# Fitting a minibinder to a bacterial lumazine-binding protein

A protein surface that mixes greasy side chains, exposed backbone and charged loops poses a chemical problem: a partner must cover the nonpolar parts while replacing any hydrogen bonds to water that it displaces. The site on this bacterial lumazine-binding protein was such a surface, formed by a helix, a strand and nearby loops. The binder was an 84-residue miniprotein. All structures and binding effects described here were computed, not measured, and may be mistaken.

Target sequence: MNQAQVYTVDKQVDGIEYFAIVDLLKRYYDALYRCDTALLATVFHASARYFTASSGELFHLDMHSYFPIVEQRISPESSGEPYVFSIDSIELAGAVTAIARMRCSMLGKDFIDLLTLIQLEGEWKIIAKVFHYTIHPDTAIVPTSRN

Starting binder: MRESLEDAMLRVFDDWRENEEIELAPPSLHFMPDGSRVIIVEFYADPDDEDEPGLIERREYVIYEDEDGEARVDESVRRFRRRR

Predicted starting complex, target first:
């Protein structure tokens, strides 16, 4: 019996298009690393939504609610956190739809982001951020309540 | 004119895309604290055709600026044992 389905990586993806998405994802990380909401506004669609259940409860924000939270943080950059992230995958679901899986550590947490992306008028934007975090092992040793 | 790290990454991706080998996962991309970038390509055996471990080869491309400021790409290849 022959295998009816074979998963293979689609090598027809144009490198320019792939790296347009990589650029979006780097800007997303840069914006969070610096707490730069002007930059963050270039990567999120205004109708985007933010979701996590990492605490055991649903946490859901629109961009109007999310951006002030980022703006008010002491940024990872100013705190001297290392600049590092990875993109596990970018999968296109047609010409204007994609999903990306990213990892980074910041603010005492390790994040896995599942970012749903759309392209409008030649520009890629995040339309949904669904993510999971765990407490960074080093943070678990450091008291969270001091001063 | 000096080639950027971004241009070097695109060249590595394009070389990978032109390769006739079969992969089961897209390349992963890593932005490192020292400013280097790493592209990892992994090649897997077809689980229906093989008793071997799924991963048969990993290629790692480290893209960085050398001490003269030139973009460099170091490739390493690791092969995993296959069943005869």
């Amino acid at each position: 019996m022959n295998q009816a389905q074979v998963y293979t990586v689609d090598k027809q993806v144009d490198g320019i298009e792939y790296f347009a998405i990589v650029d979006l994802l780097k800007r997303y990380y840069d914006a969070l690393y610096r707490c730069d909401t002007a930059l963050l506004a270039t990567v999120f669609h205004a109708s985007a939504r933010y979701f996590t259940a990492s605490s055991g409860e649903l946490f859901h924000l629109d961009m109007h609610s999310y951006f002030p939270i980022v703006e008010q943080r002491i940024s990872p950059e100013s705190s001297g956190e290392p600049y590092v992230f990875s993109i596990d995958s970018i999968e296109l679901a047609g010409a204007v739809t994609a999903i990306a899986r990213m990892r980074c550590s910041m603010l005492g947490k390790d994040f896995i982001d599942l970012l749903t992306l759309i392209q409008l008028e030649g520009e890629w934007k995040i339309i949904a951020k669904v993510f999971h975090y765990t407490i960074h092992p080093d943070t678990a040793i450091v008291p969270t309540s001091r001063n | 004119m000096r080639e950027s790290l971004e241009d070097a990454m695109l060249r590595v991706f394009d070389d990978w895309r032109e390769n006739e080998e079969i992969e089961l996962a897209p390349p992963s991309l890593h932005f490192m604290p020292d400013g280097s970038r790493v592209i990892i390509v992994e090649f897997y055996a077809d689980p229906d055709d093989e008793d071997e471990p799924g991963l048969i080869e990993r290629r790692e491309y480290v893209i960085y600026e050398d001490e003269d400021g030139e973009a460099r790409v170091d490739e390493s290849v690791r092969r995993f044992r296959r069943r005869r």

At the outset, the binder's first helix laid Met9, Leu10 and Phe13 against target Phe19, while Trp16 and Arg17 reached the target loop spanning Val9 to Val13. The binder's first strand paired with target Phe85 and Ile87 through the backbones of Leu29 and Phe31. Each round made changes to the parent, the best binder up to that point.

## The first strand and its approach

In round 1, changing proline 27 to arginine was predicted to be highly detrimental to binding. The proline, in the loop before the strand, had only grazed target Tyr18 and Asp88. The variant docked differently, with the arginine backbone hydrogen-bonded to target Leu92. Proline restricts the backbone, so it may have helped to position the strand.

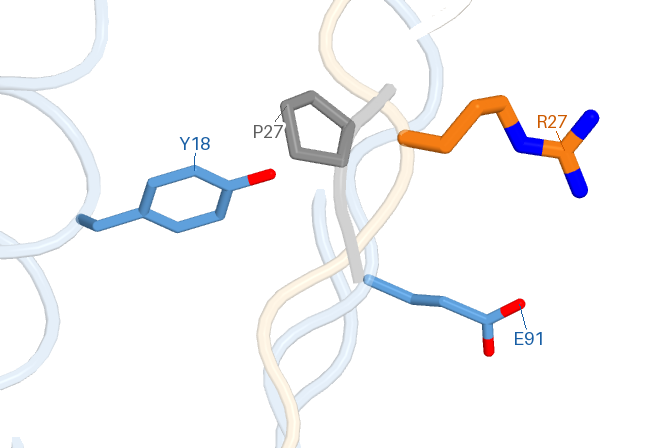
Proline 27 to arginine near target Tyr18 and Glu91, with the old side chain gray, the new one orange and target residues blue. The close-ups each come from a single predicted structure, whose polar contacts are dashed; some don't hold up in repeat predictions, and the text doesn't count them.

Round 2 combined proline 26 to histidine with phenylalanine 31 to leucine, giving a mutant expected to bind far less avidly than the parent. Pro26 had rested on target Val9 and Ser89, and Phe31 on target Val22, Lys26 and Phe85. The variant could not be placed reliably on the target, so neither its contacts nor each change's share of the loss could be assigned.

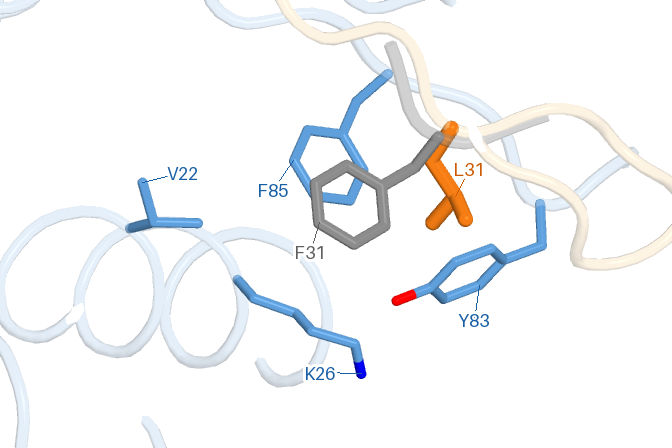
Phenylalanine 31 to leucine, laid onto the parent's pose, with target Val22, Lys26, Tyr83 and Phe85.

## The helix and its neighbors

Introducing arginine 17 to glutamine in round 3 decreased the predicted affinity. From the binder helix, the arginine had hydrogen-bonded to the backbone of target Val13; the shorter glutamine merely brushed target Lys11 and Gly15. Binder Trp16 and Asn19 also lost their hydrogen bonds to Lys11, suggesting that arginine's long reach steadied this whole corner.

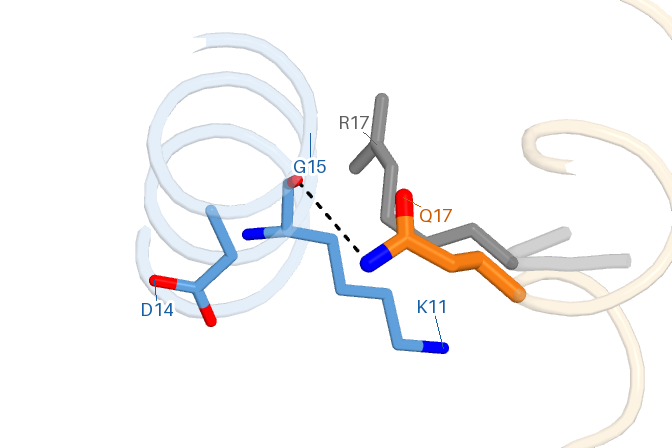
Arginine 17 to glutamine, with the old binder laid onto the new pose, near target Lys11, Asp14 and Gly15.

In round 4, leucine 10 to methionine together with glutamate 23 to alanine raised the computed affinity. The helix methionine covered target Gly15 and Phe19, as leucine had. In the loop, alanine gave up the glutamate's salt bridge to target Lys11 and backbone hydrogen bond to target Val9, making only slight contact with target Tyr7. These contacts did not explain the gain, and neither change could be credited alone. Both were carried forward in the new parent.

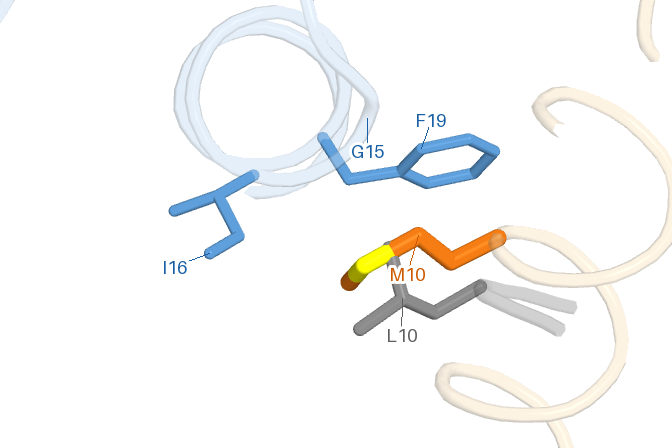
Leucine 10 to methionine beside target Gly15, Ile16 and Phe19.

Round 5 examined phenylalanine 31 to methionine, and the predicted result was a large loss relative to the parent. The ring had joined target Val22 and Lys26 on the helix to Phe85 on the strand. Methionine instead lay against target Ile87, and its backbone paired with Asp88 rather than Phe85 as the binder moved. A broad, rigid ring was probably needed to hold the strands in register.

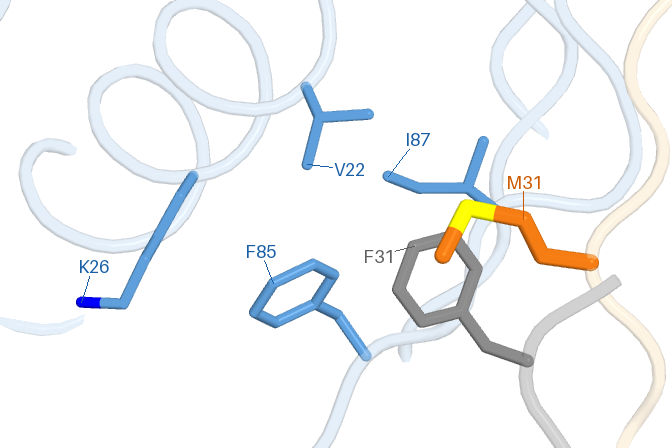
Phenylalanine 31 to methionine among target Val22, Lys26, Phe85 and Ile87.

Put simply, round 6, arginine 17 to valine with alanine 25 to valine, made the modelled binder stick less tightly. Val17 only skimmed target Val13, losing the arginine's hydrogen bond there and its contact with target Asp14. Val25, in the loop, lost alanine's faint touch on target Tyr7. The missing hydrogen bond was a plausible cause, although the changes were not separated.

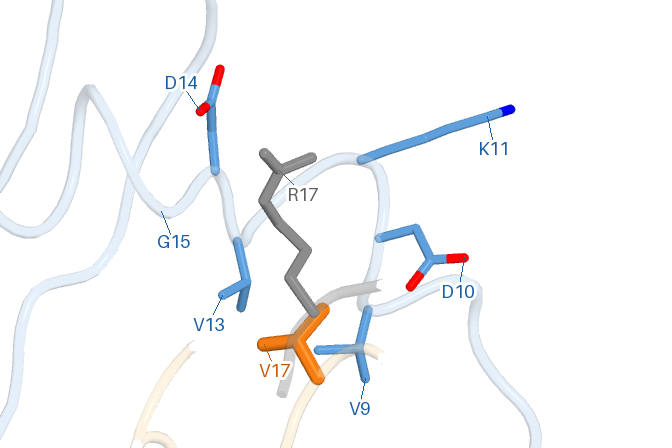
Arginine 17 to valine beside the target loop, including Lys11, Val13 and Asp14.

## An outer loop and the hydrophobic patch

Proline 47 to histidine, in round 7, was predicted to be neutral for binding. Neither residue made lasting contact with the target from this outer loop, which probably explained the indifference. The parent was kept.

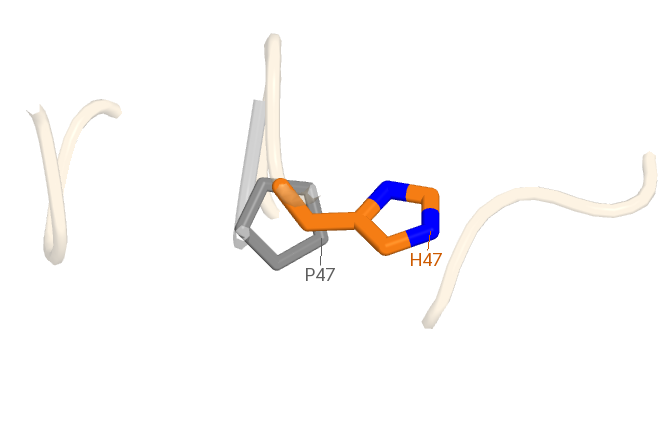
Proline 47 to histidine, with the old binder laid onto the new pose and no target residue close enough to draw.

The round 8 mutant, phenylalanine 31 to valine with proline 47 to lysine, was expected to bind much less avidly than the parent. Valine kept the backbone bond to target Phe85 and touched Tyr83, but no longer reached Val22 or Lys26. The binder shifted, bringing Lys47 against target Thr8 and breaking Arg17's hydrogen bond. Given rounds 5 and 7, loss of the ring was the likelier cause.

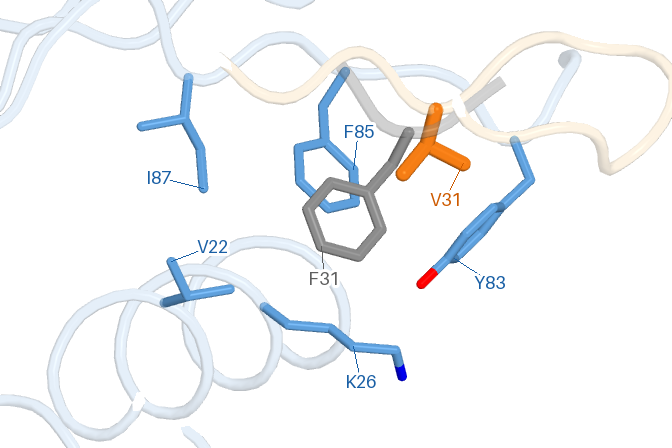
Phenylalanine 31 to valine with target Val22, Lys26, Tyr83, Phe85 and Ile87.

Introducing methionine 10 to tyrosine and arginine 17 to leucine in round 9 lowered the predicted affinity. Tyrosine retained target Phe19 but lost Gly15. Leucine exchanged the arginine's contacts for packing and a backbone hydrogen bond at target Lys11. The binder settled differently, and its Leu29 left target Tyr18 and Phe19 for Ile87. Either change could have contributed.

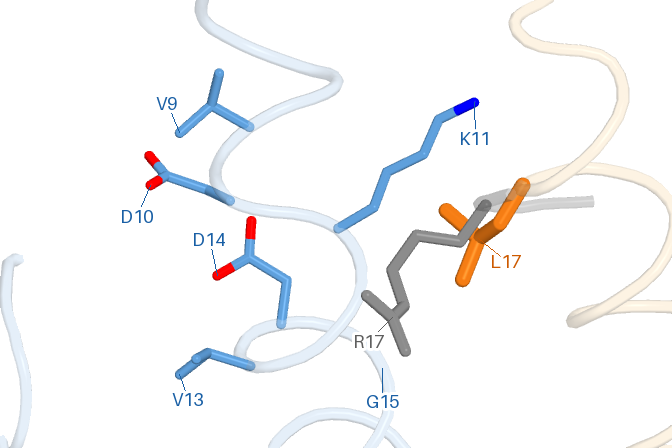
Arginine 17 to leucine near target Lys11, Val13 and Asp14.

In silico, round 10's leucine 29 to asparagine sharply lowered affinity. This strand leucine had nestled among target Tyr18, Phe19 and Val22. Asparagine kept the backbone pairing with target Ile87 and even hydrogen-bonded to Tyr18, but binder Met10 and Phe13 lost Phe19, and Phe31 lost Val22. One new hydrogen bond apparently could not pay for placing a polar amide in a nonpolar cluster.

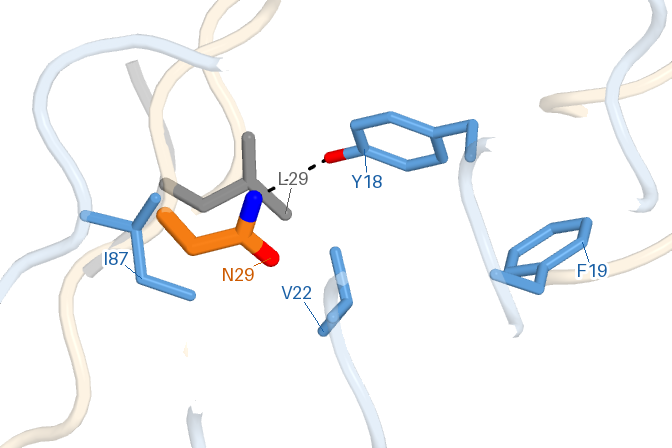
Leucine 29 to asparagine among target Tyr18, Phe19, Val22 and Ile87.

Round 11 tested phenylalanine 13 to isoleucine with arginine 17 to methionine, and the computed result was a large loss. The helix phenylalanine had covered target Gly15, Tyr18 and Phe19; isoleucine reached only the latter two. Methionine found no stable partner, and the binder slid. The loss exceeded those of the earlier Arg17 variants, hinting that the ring mattered too, perhaps by lying flat over glycine.

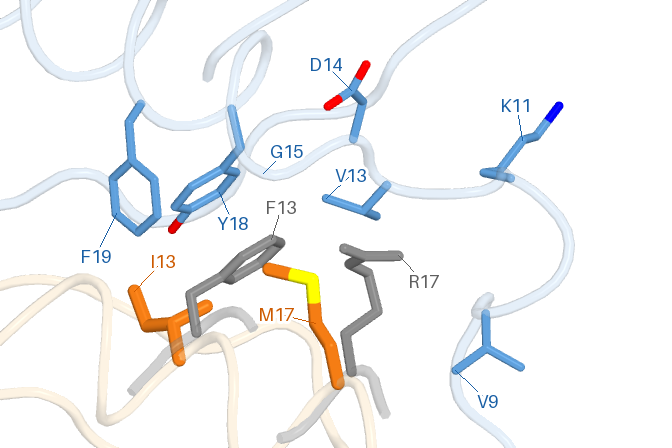
Phenylalanine 13 to isoleucine and arginine 17 to methionine, with target Val13, Asp14, Gly15, Tyr18 and Phe19.

In round 12, proline 26 to glutamate with glutamate 50 to arginine made the binder stick less tightly in the model. Proline's snug contact with target Ser89 gave way to glancing ones with Ser89, Ile90 and Glu91, and the binder was displaced. Position 50 stayed clear of the target. Lost loop rigidity, or an acid placed near target Glu91, may have been responsible.

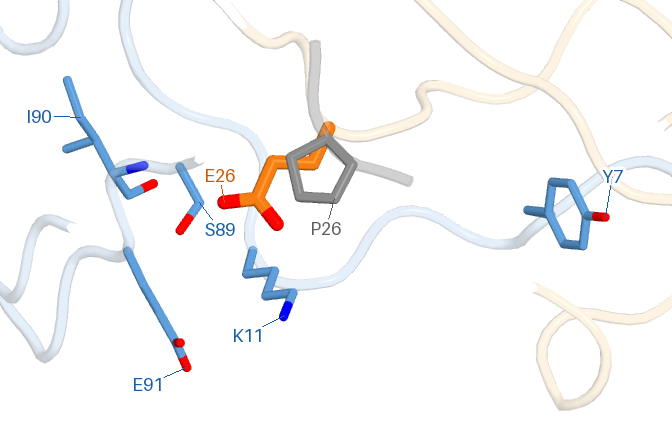
Proline 26 to glutamate near target Ser89, Ile90 and Glu91.

Methionine 10 to histidine, in round 13, was likely detrimental to binding, by prediction. Like tyrosine, histidine touched target Phe19 but not Gly15. Binder Trp16, Pro26 and Leu29 also lost contacts with target Val9, Ser89 and Tyr18, respectively. The position seemed to suit a nonpolar chain better than a ring bearing polar atoms.

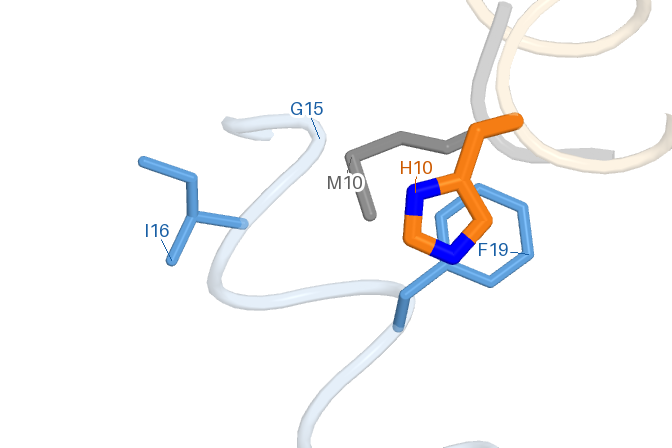
Methionine 10 to histidine beside target Gly15, Ile16 and Phe19.

The round 14 mutant, arginine 17 to phenylalanine with leucine 29 to methionine, was expected to bind less avidly than the parent. Methionine reproduced leucine's contacts, although binder Phe31 lost target Val22. Phe17 only brushed target Lys11 and could not donate the hydrogen bond to Val13. That absence might have accounted for the loss, leaving methionine's own effect uncertain.

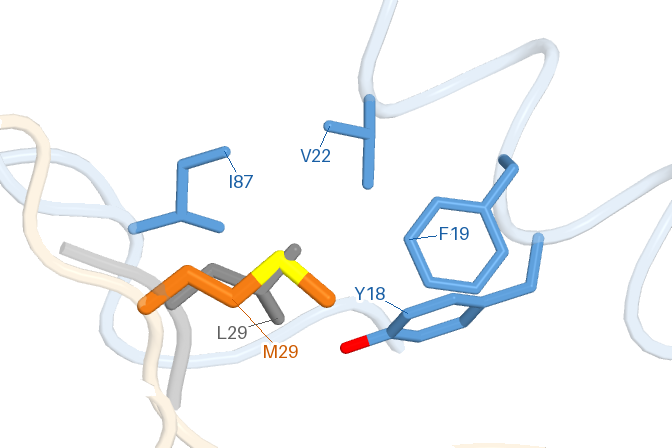
Leucine 29 to methionine among target Tyr18, Phe19, Val22 and Ile87.

## The loop after the helix and the periphery

Introducing asparagine 19 to serine in round 15 increased the predicted affinity. In the parent, this loop asparagine no longer held the target, whereas serine made a backbone hydrogen bond to target Lys11. Binder Phe13 also gained target Val13, though Leu29 lost Phe19. The smaller side chain may have let the loop sit closer. Ser19 joined Met10 and Ala23 in the new parent.

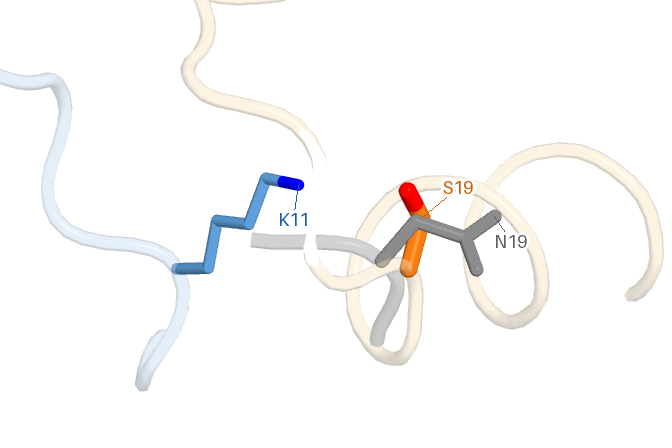
Asparagine 19 to serine beside target Lys11.

In silico, round 16's glutamate 50 to proline did not appreciably alter affinity. Neither loop residue engaged the target, so removing the charge and stiffening the backbone apparently mattered little. The change was not retained.

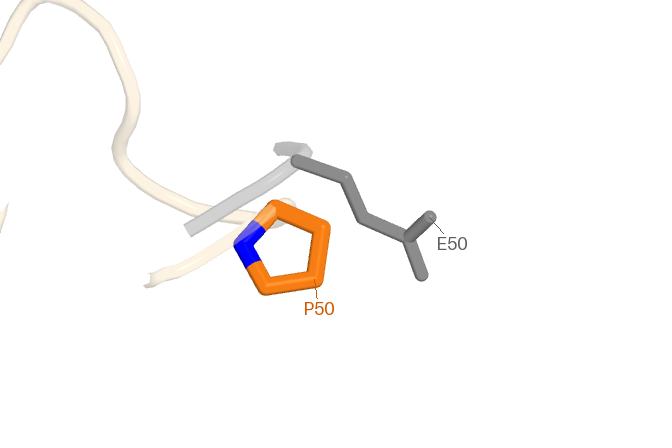
Glutamate 50 to proline, with no target residue near enough to show.

Round 17 examined glutamate 70 to serine, and the predicted result was a loss relative to the parent. This position, in the fourth strand, had no persistent target contact with either residue. Elsewhere, binder Ser19 added a hydrogen bond to target Lys11, while Ala23 lost its contact with target Val9. The contacts offered no clear explanation.

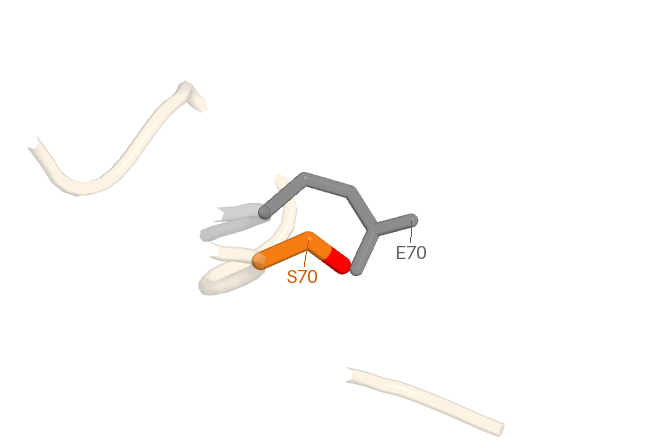
Glutamate 70 to serine, with no target residue within drawing range.

In round 18, aspartate 46 to asparagine left the modelled binder sticking about as tightly as before. Both loop residues stayed off the target. Binder Ser19 added a hydrogen bond to target Lys11 and Leu29 regained target Phe19, without evident benefit, and the parent stood.

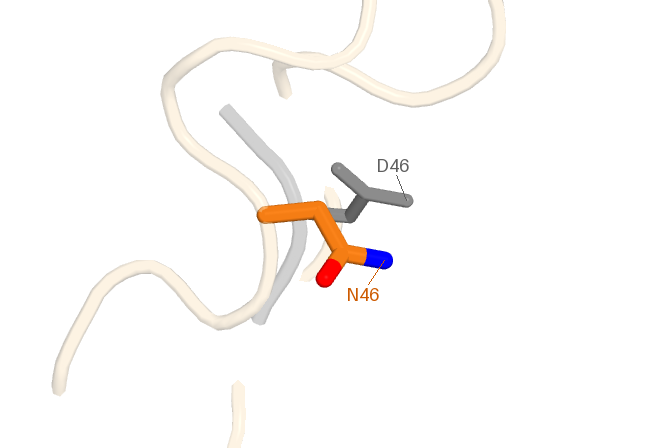
Aspartate 46 to asparagine, with no target residue close enough to appear.

## What the site asks of a binder

The best design was that of round 15, carrying leucine 10 to methionine, asparagine 19 to serine and glutamate 23 to alanine. It was predicted to bind better than the starting binder, with a confidently modelled interface.

Final binder: MRESLEDAMMRVFDDWRESEEIALAPPSLHFMPDGSRVIIVEFYADPDDEDEPGLIERREYVIYEDEDGEARVDESVRRFRRRR

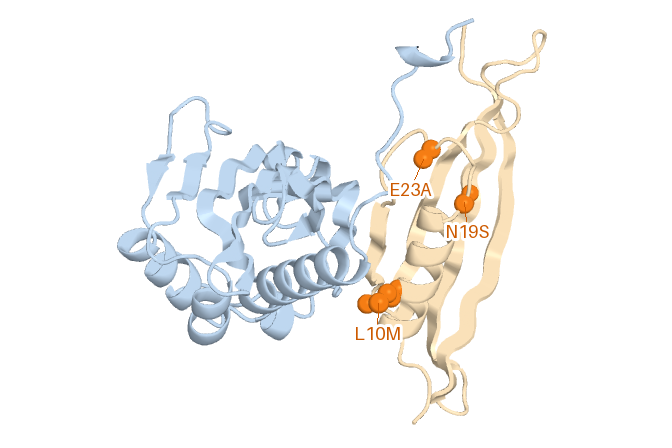
The final complex, with the target pale blue, the binder pale orange and side chains that differ from the start as orange spheres.

The predictions favored a nonpolar center supported by backbone pairing with the target strand. Binder position 31 called for phenylalanine to span target Val22, Lys26 and Phe85, and position 29 for a hydrophobic residue such as leucine against Tyr18 and Val22. Over target Gly15 and Phe19, they favored a nonpolar chain such as methionine at binder position 10 and, less certainly, phenylalanine at 13. Binder Met9 and Trp16 also made contacts but were never varied.

At the rim, they favored Arg17 for its reach to the backbone of target Val13, a small serine at 19 beside target Lys11, and prolines at 26 and 27, although Pro26 was never changed alone. The salt bridge from position 23 appeared dispensable, and positions 46, 47 and 50 tolerated the single changes tried. The predictions argued against a polar amide at 29, polar rings at 10, nonaromatic residues at 31, replacing Arg17, and assuming that a residue off the interface, such as Glu70, was free to change.